The starting design was a 63-residue, two-helix minibinder directed at an ESAT-6-like protein from Actinomycetes, possibly one domain of the full protein. It had no reliably modelled position on the target. Structures and binding outcomes alike were computed, not measured. Each variant was built on and compared with the reference, the best design up to that point.

Target sequence: MSMIKVTSTELDAVSTQLTATSGDISTQLSSARGHVDGLVNEGWAGAASLSFKELYEEWNRSADQLKVALDGIAAQLKAAAKAYQDTEDSLASQLRG

Starting design: MSRKTIKKALRFLIPILIAQTRYLSDVVDAVSPDDDGLSDEVKDAKKKMRKGLRRLEDIADKA

Co-folded model of the target and the binder:
């Protein structure tokens, strides 16, 4: 196994793990929103409830930004793995013959 | 919803948000162990999450 092939496999594996982690994060964010919506929409009213909802929305937006960054890193690693594999295949093809 | 019920719900919710904040922070640190290697947007998001959680805890304590 060439060093380029091993590196491509490693990048792909990390990308797959980050994608799975991002999915877990999405599930957790959805669960937290369900709890918050239940609290602030079903019976907690007043200035404190509005402040909590506003701060929760800021927290949630920030958490989503981190998730988007993780998704971006995963996509970048997947593309790098593919580019390394394509370069390896192209060089192998050029040397054939 | 009574004040007692609201306080109980917040005591359930806040630990969930703490765990999620730790999980996200741990994942981000794992892919970039040096904060200087992260984009300014990601660093800002990490800071805002931690600050927002502290403020949510303050509201829950006063409920």
């Amino acid at each position: 196994m060439s060093m380029i092939k091993v590196t491509s496999t490693e990048l792909d594996a990390v990308s797959t793990q980050l994608t799975a982690t991002s999915g877990d994060i999405s599930t957790q964010l959805s669960s937290a929103r369900g709890h918050v919506d239940g609290l602030v929409n079903e019976g907690w009213a007043g200035a404190a409830s509005l402040s909590f909802k506003e701060l929760y929305e800021e927290w949630n937006r920030s958490a989503d930004q981190l998730k988007v960054a993780l998704d971006g890193i995963a996509a970048q690693l997947k593309a790098a793995a593919k580019a390394y594999q394509d370069t390896e295949d192209s060089l192998a093809s050029q040397l054939r013959g | 919803m009574s004040r007692k019920t609201i306080k109980k719900a917040l005591r359930f919710l806040i630990p969930i948000l703490i765990a999620q904040t730790r999980y996200l922070s741990d994942v981000v640190d794992a892919v970039s162990p040096d904060d200087d290697g992260l984009s300014d947007e990601v660093k800002d998001a990490k800071k805002k999450m931690r600050k927002g959680l502290r403020r949510l805890e303050d509201i829950a304590d006063k409920a």

## Variant 1: L17M + K46V

Against the reference, L17M + K46V lost on predicted binding. Binder Leu17 in helix 1 became a more flexible methionine, and Lys46 in helix 2 gave up its charge for a small, branched side chain. Neither design settled into a reliable pose, so contacts could not explain the loss.

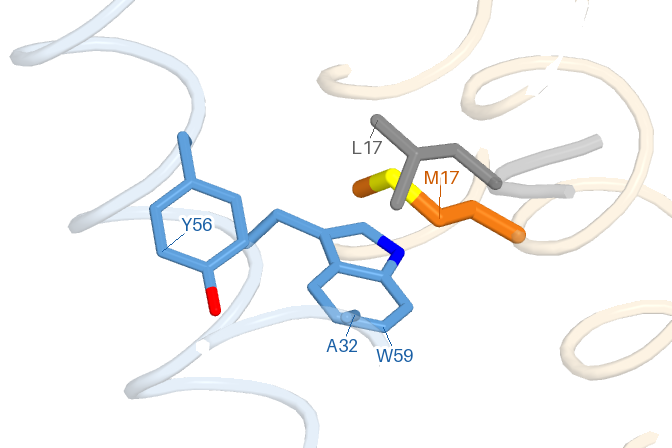
L17M near target Ala32, Tyr56 and Trp59, with the old side chain in gray, the new one in orange and target residues in blue. Each close-up shows one of several predicted models, with close polar atoms joined by dashes; the description keeps to bonds found in a majority of the models.

## Variant 2: K46F

For this binder, K46F was predicted to hinder binding. An aromatic ring in place of lysine added hydrophobic surface to helix 2, but the binder's placement remained uncertain.

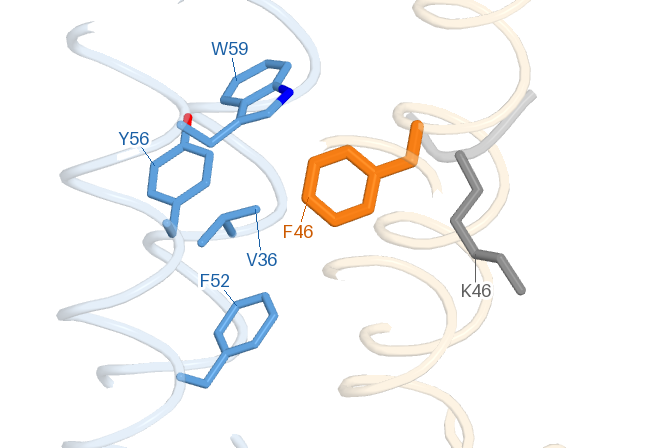
K46F near target Val36, Phe52, Tyr56 and Trp59, with the old binder overlaid on the new pose.

## Variant 3: M49E

Modelled binding worsened with M49E. The edit replaced a nonpolar side chain in helix 2 with a carboxylate, which is costly to bury. Without a dependable pose, that cost was only a possible explanation.

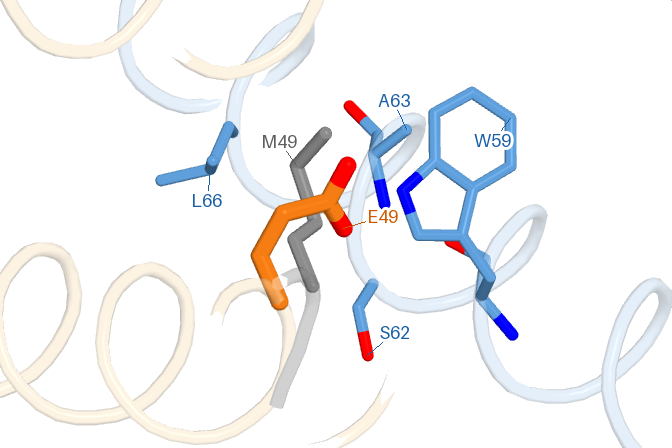
M49E near target Trp59, Ser62, Ala63 and Leu66.

## Variant 4: L24W + R55L

L24W + R55L weakened predicted affinity for the target. The pair put a bulky indole on helix 1 and removed a positive charge from helix 2. No trustworthy interface emerged, and the two effects could not be separated.

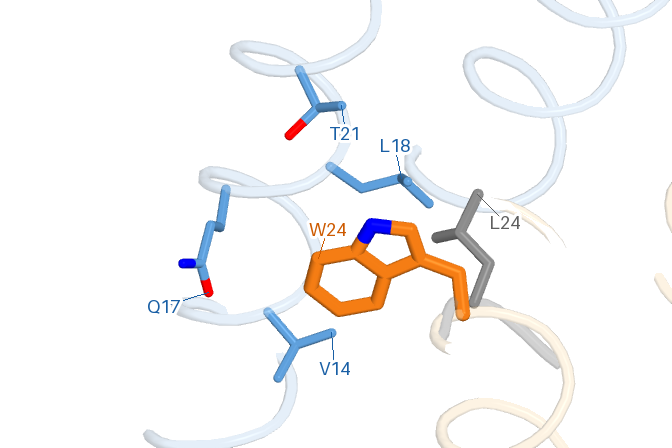
L24W near target Val14, Gln17, Leu18 and Thr21, with the old binder superposed on the new pose.

## Variant 5: V42L + L53M

V42L + L53M was predicted to bind less well than the reference. Both edits kept helix 2 hydrophobic while changing side-chain length or branching. The pose stayed unresolved and offered no structural reason.

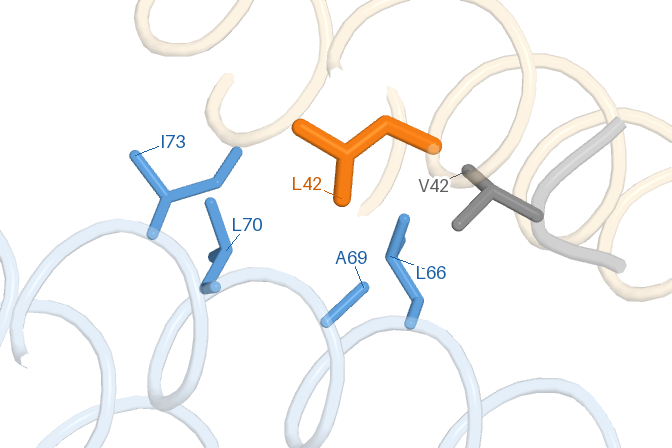
V42L near target Leu66, Ala69, Leu70 and Ile73.

## Variant 6: V28E + E41R

V28E + E41R was expected to hinder binding. It introduced an acid at a nonpolar position in helix 1 and reversed a charge in helix 2. Again, no contacts could be assigned with confidence.

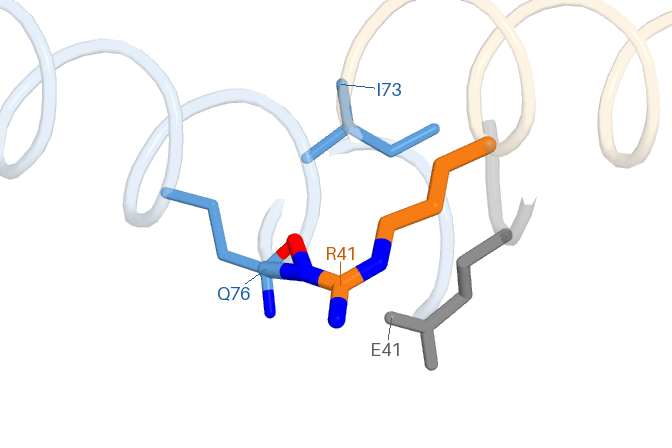
E41R near target Ile73 and Gln76, with the old binder overlaid on the new pose.

## Variant 7: L56M

Predicted binding improved greatly with L56M, which became the reference. The binder now adopted a well-defined pose, in which Met56 of helix 2 packed against target Phe52, Leu55, Tyr56 and Trp59.

Methionine is unbranched and flexible, and its polarizable sulfur interacts well with aromatic rings. It may therefore have fitted this largely aromatic patch in a way that branched leucine could not. That remained an inference, since there were no reliable Leu56 contacts for comparison.

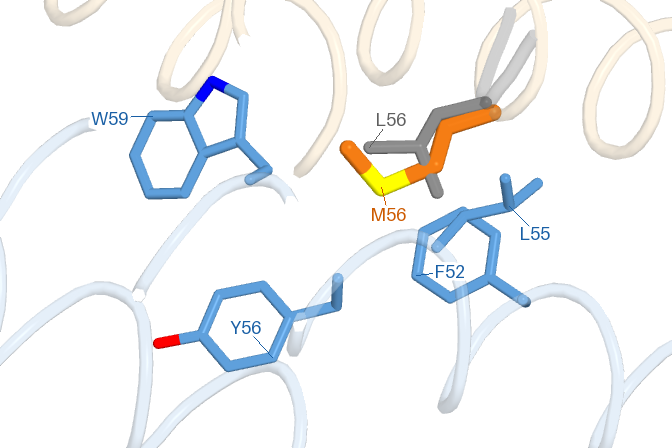
L56M with target Phe52, Leu55, Tyr56 and Trp59.

## Variant 8: Y23E + K48L

Y23E + K48L lowered computed affinity for the target. Binder Tyr23 in helix 1 had rested against target Thr21, Ile25 and Gln28, whereas Glu23 only grazed them. In helix 2, Lys48 had lightly touched target Glu58 and Ser62, and Leu48 brushed only Ser62.

Loss of the ring's broad packing surface was a plausible cause, although removing a positive charge near target Glu58 could also have contributed.

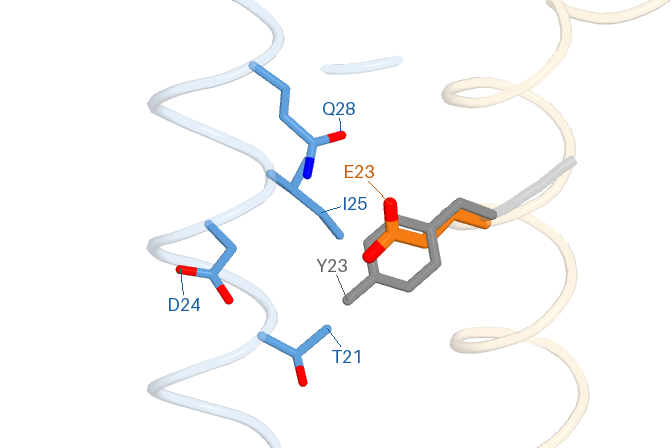
Y23E with target Thr21, Asp24, Ile25 and Gln28.

## Variant 9: L24V + K46Q

Against the reference, L24V + K46Q lost on modelled binding by a wide margin. Binder Leu24 had bridged target Ile25, Ala63 and Leu66, but the shorter valine no longer reached Ala63. Neighbouring binder Tyr23 also lost its packing with target Gln28. Gln46 lay against target Leu66, as Lys46 had.

These changes suggested an underfilled hydrophobic site at position 24, but the lost charge at position 46 could not be excluded.

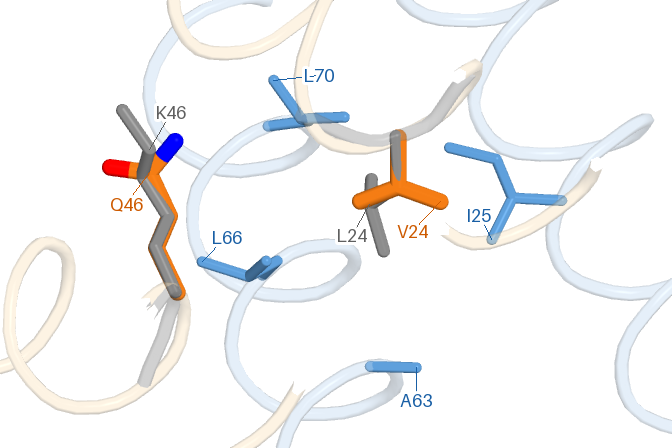
L24V + K46Q with target Ile25, Ala63, Leu66 and Leu70.

## Variant 10: I6M

I6M was predicted to hinder binding severely. Both Ile6 and Met6, near the start of helix 1, packed against Trp44 in the target's loop, so the contacts did not account for the drop. The compact, beta-branched isoleucine may have presented a firmer surface to the indole.

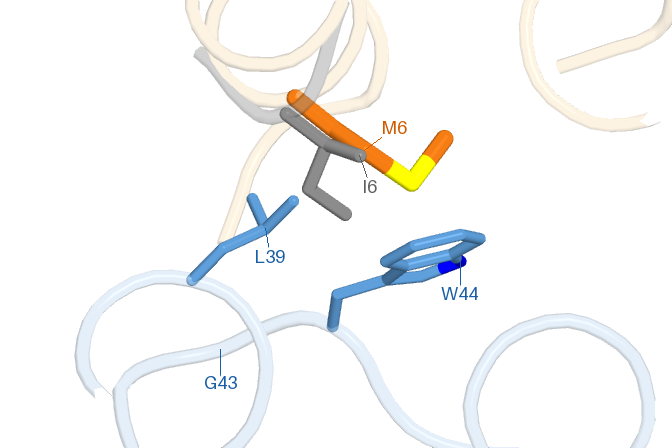
I6M with target Leu39, Gly43 and Trp44.

## Variant 11: Q20I + A63V

Modelled binding improved with Q20I + A63V, and both edits joined L56M in the reference. Binder Gln20 in helix 1 had packed against target Gln28 and Trp59 and hydrogen-bonded to the Gln28 backbone. Ile20 kept both packing partners without that bond, while binder Tyr23 gained a hydrogen bond to target Asp24. At the binder's C-terminus, Ala63 had made no stable contact, whereas Val63 reached target Trp44.

Each edit placed a branched, nonpolar side chain against a tryptophan, which may have outweighed the lost hydrogen bond. Neither could be credited alone.

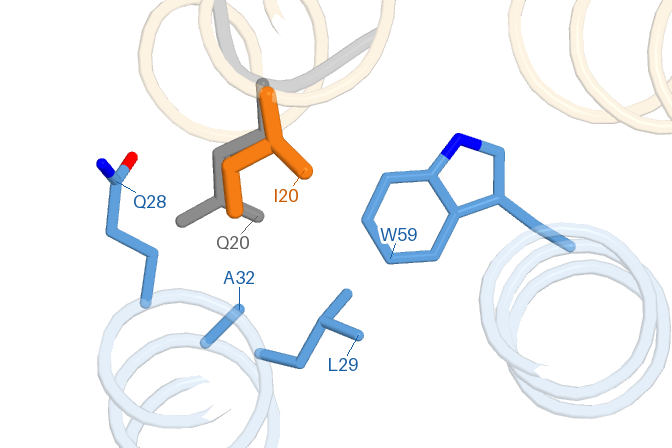
Q20I with target Gln28, Leu29, Ala32 and Trp59.

## Variant 12: L10A + V27L

L10A + V27L weakened predicted affinity. Binder Leu10 in helix 1 had nestled among target Leu39, Trp44 and Phe52, whereas alanine made only faint contact with Leu39. Binder Met1 and Ala9 also lost their hold on that leucine. Farther along the helix, Leu27 kept the partners of Val27, target Thr21 and Leu70, and binder Ile20 gained target Leu29.

Emptying the hydrophobic site at position 10 seemed the likelier cause, though it was not tested separately.

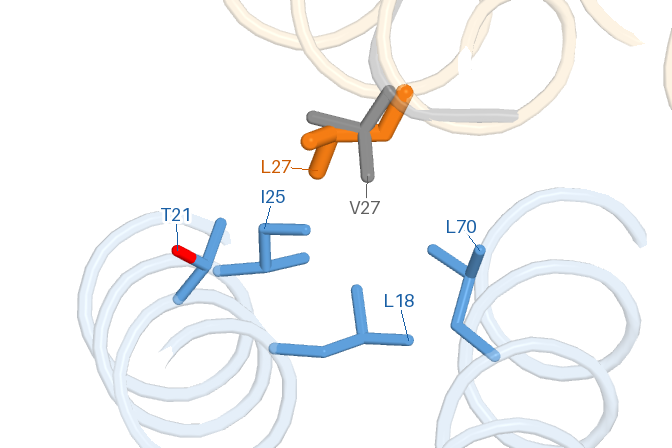
V27L with target Leu18, Thr21, Ile25 and Leu70.

## Variant 13: V31L

V31L roughly tied with the reference on predicted binding and was not carried forward. Binder Val31, toward the end of helix 1, had touched target Leu18 and Ile73, and leucine retained only Leu18. Packing was also lost between binder Tyr23 and target Gln28, and between binder Val28 and target Leu70. This edge of the interface apparently tolerated some rearrangement, but the larger side chain offered no predicted benefit.

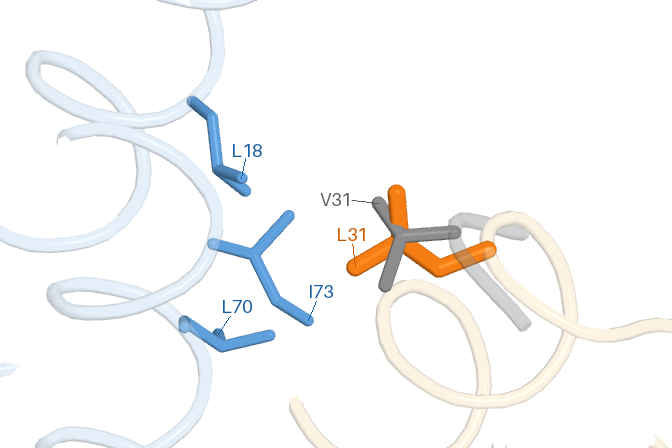
V31L with target Leu18, Leu70 and Ile73.

## Variant 14: L10I + L17F

For this binder, L10I + L17F was expected to hinder binding. Ile10 kept target Leu39 and Trp44 but lost Phe52, as did binder Leu13 and Ile14. Phe17 reached target Val36 and Tyr56 in addition to Trp59, the partner of Leu17. Binder Leu13 gained target His35 and Ile20 gained target Leu29, while Tyr23 lost target Gln28.

Helix 1 thus appeared to draw away from target Phe52, and the new contacts did not compensate. Either the altered branching at position 10 or the ring at position 17 could have been responsible.

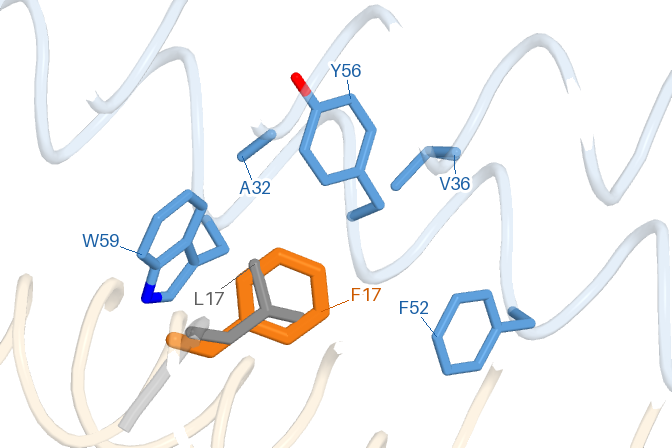
L17F with target Ala32, Val36, Phe52, Tyr56 and Trp59.

## Variant 15: I6F + K48R

Computed binding worsened with I6F + K48R. Phe6 kept the contact of Ile6 with target Trp44 and added Leu39. Arg48 hydrogen-bonded to target Gln65, where lysine had only skimmed Ser62. However, binder Met1 lost target Leu39 and Gly43, and binder Leu10 also lost Leu39.

The ring may have displaced its neighbours from the target loop region. Together with I6M, this suggested a preference for compact isoleucine, although K48R could have shared in the loss.

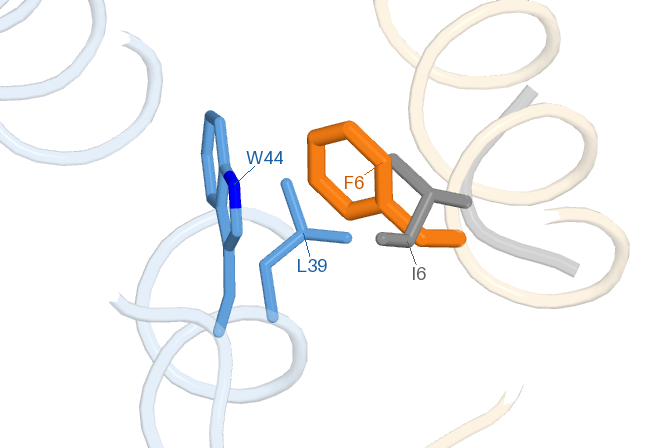
I6F with target Leu39 and Trp44.

## Variant 16: L24F

L24F reduced predicted affinity for the target. Phe24 retained the partners of leucine, target Ile25, Ala63 and Leu66, and extended to Lys67 and Leu70. Meanwhile, binder Val28 lost target Leu66 and Leu70, and binder Tyr23 lost target Gln28.

The ring apparently gained its contacts at its neighbours' expense. A site sized for leucine would also fit the losses seen with valine and tryptophan, though both came with a second edit and tryptophan lacked a reliable pose.

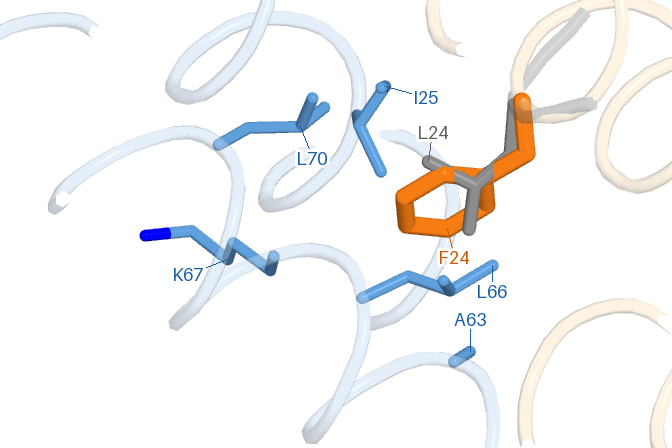
L24F with target Ile25, Ala63, Leu66, Lys67 and Leu70.

## Variant 17: I20A

Against the reference, I20A lost on computed binding. Ala20 still touched target Trp59 but no longer reached Gln28, and a new contact between binder Ile16 and target Ala32 did not make up the difference. Position 20 seemed to need enough bulk to span both partners.

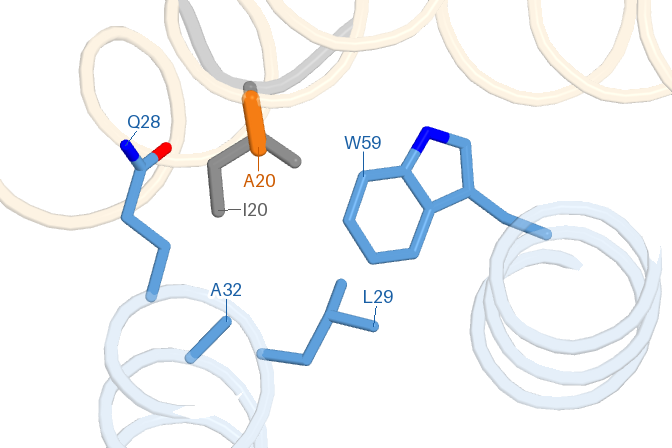
I20A with target Gln28, Leu29, Ala32 and Trp59.

## Resulting design

The best design was variant 11, carrying Q20I + L56M + A63V. It had a confidently modelled interface and was predicted to bind far better than the starting design.

Final sequence: MSRKTIKKALRFLIPILIAITRYLSDVVDAVSPDDDGLSDEVKDAKKKMRKGLRRMEDIADKV

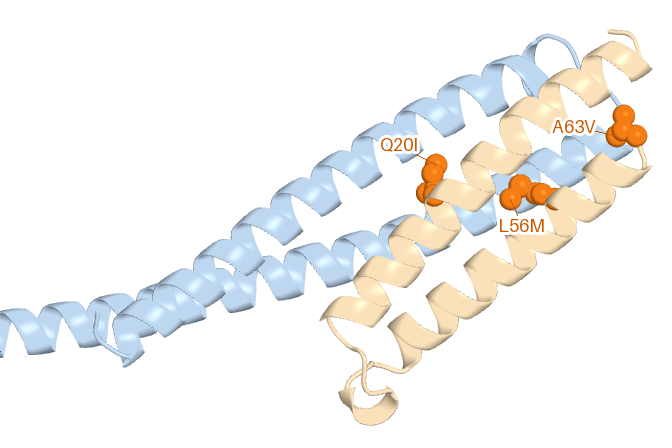
The whole final complex, with the target in pale blue, the binder in pale orange and the side chains that differ from the start as orange spheres.

## What the predictions favored

The predictions favored a long, mostly hydrophobic interface involving both binder helices. The clearest preference was for methionine at binder position 56, against target Phe52, Leu55, Tyr56 and Trp59. Binder Leu17, Ile20 and Met49 also packed on Trp59, and Thr21 hydrogen-bonded to it. Position 20 did better with isoleucine than alanine.

Around target Trp44, the favored arrangement used branched aliphatic side chains: binder Ile6, Leu10, Ile59 and Val63. Binder Leu10, Leu13 and Ile14 covered the adjacent target Phe52. Toward the other end, the Tyr23 ring of the binder lay across target Thr21, Ile25 and Gln28, with its hydroxyl available for hydrogen bonding. Binder Leu24, Val27 and Val28 covered the patch around target Ile25, Leu66 and Leu70, while position 31 accepted valine or leucine.

The predictions argued against methionine at position 6, alanine at 20 and phenylalanine at 24. With less certainty, because of paired edits or unresolved poses, they disfavored shrinking positions 10 and 24, adding rings at 6, 17 and 46, and placing glutamate at 23, 28 or 49. Extra contacts from a larger side chain brought no predicted gain when neighbouring residues lost their packing.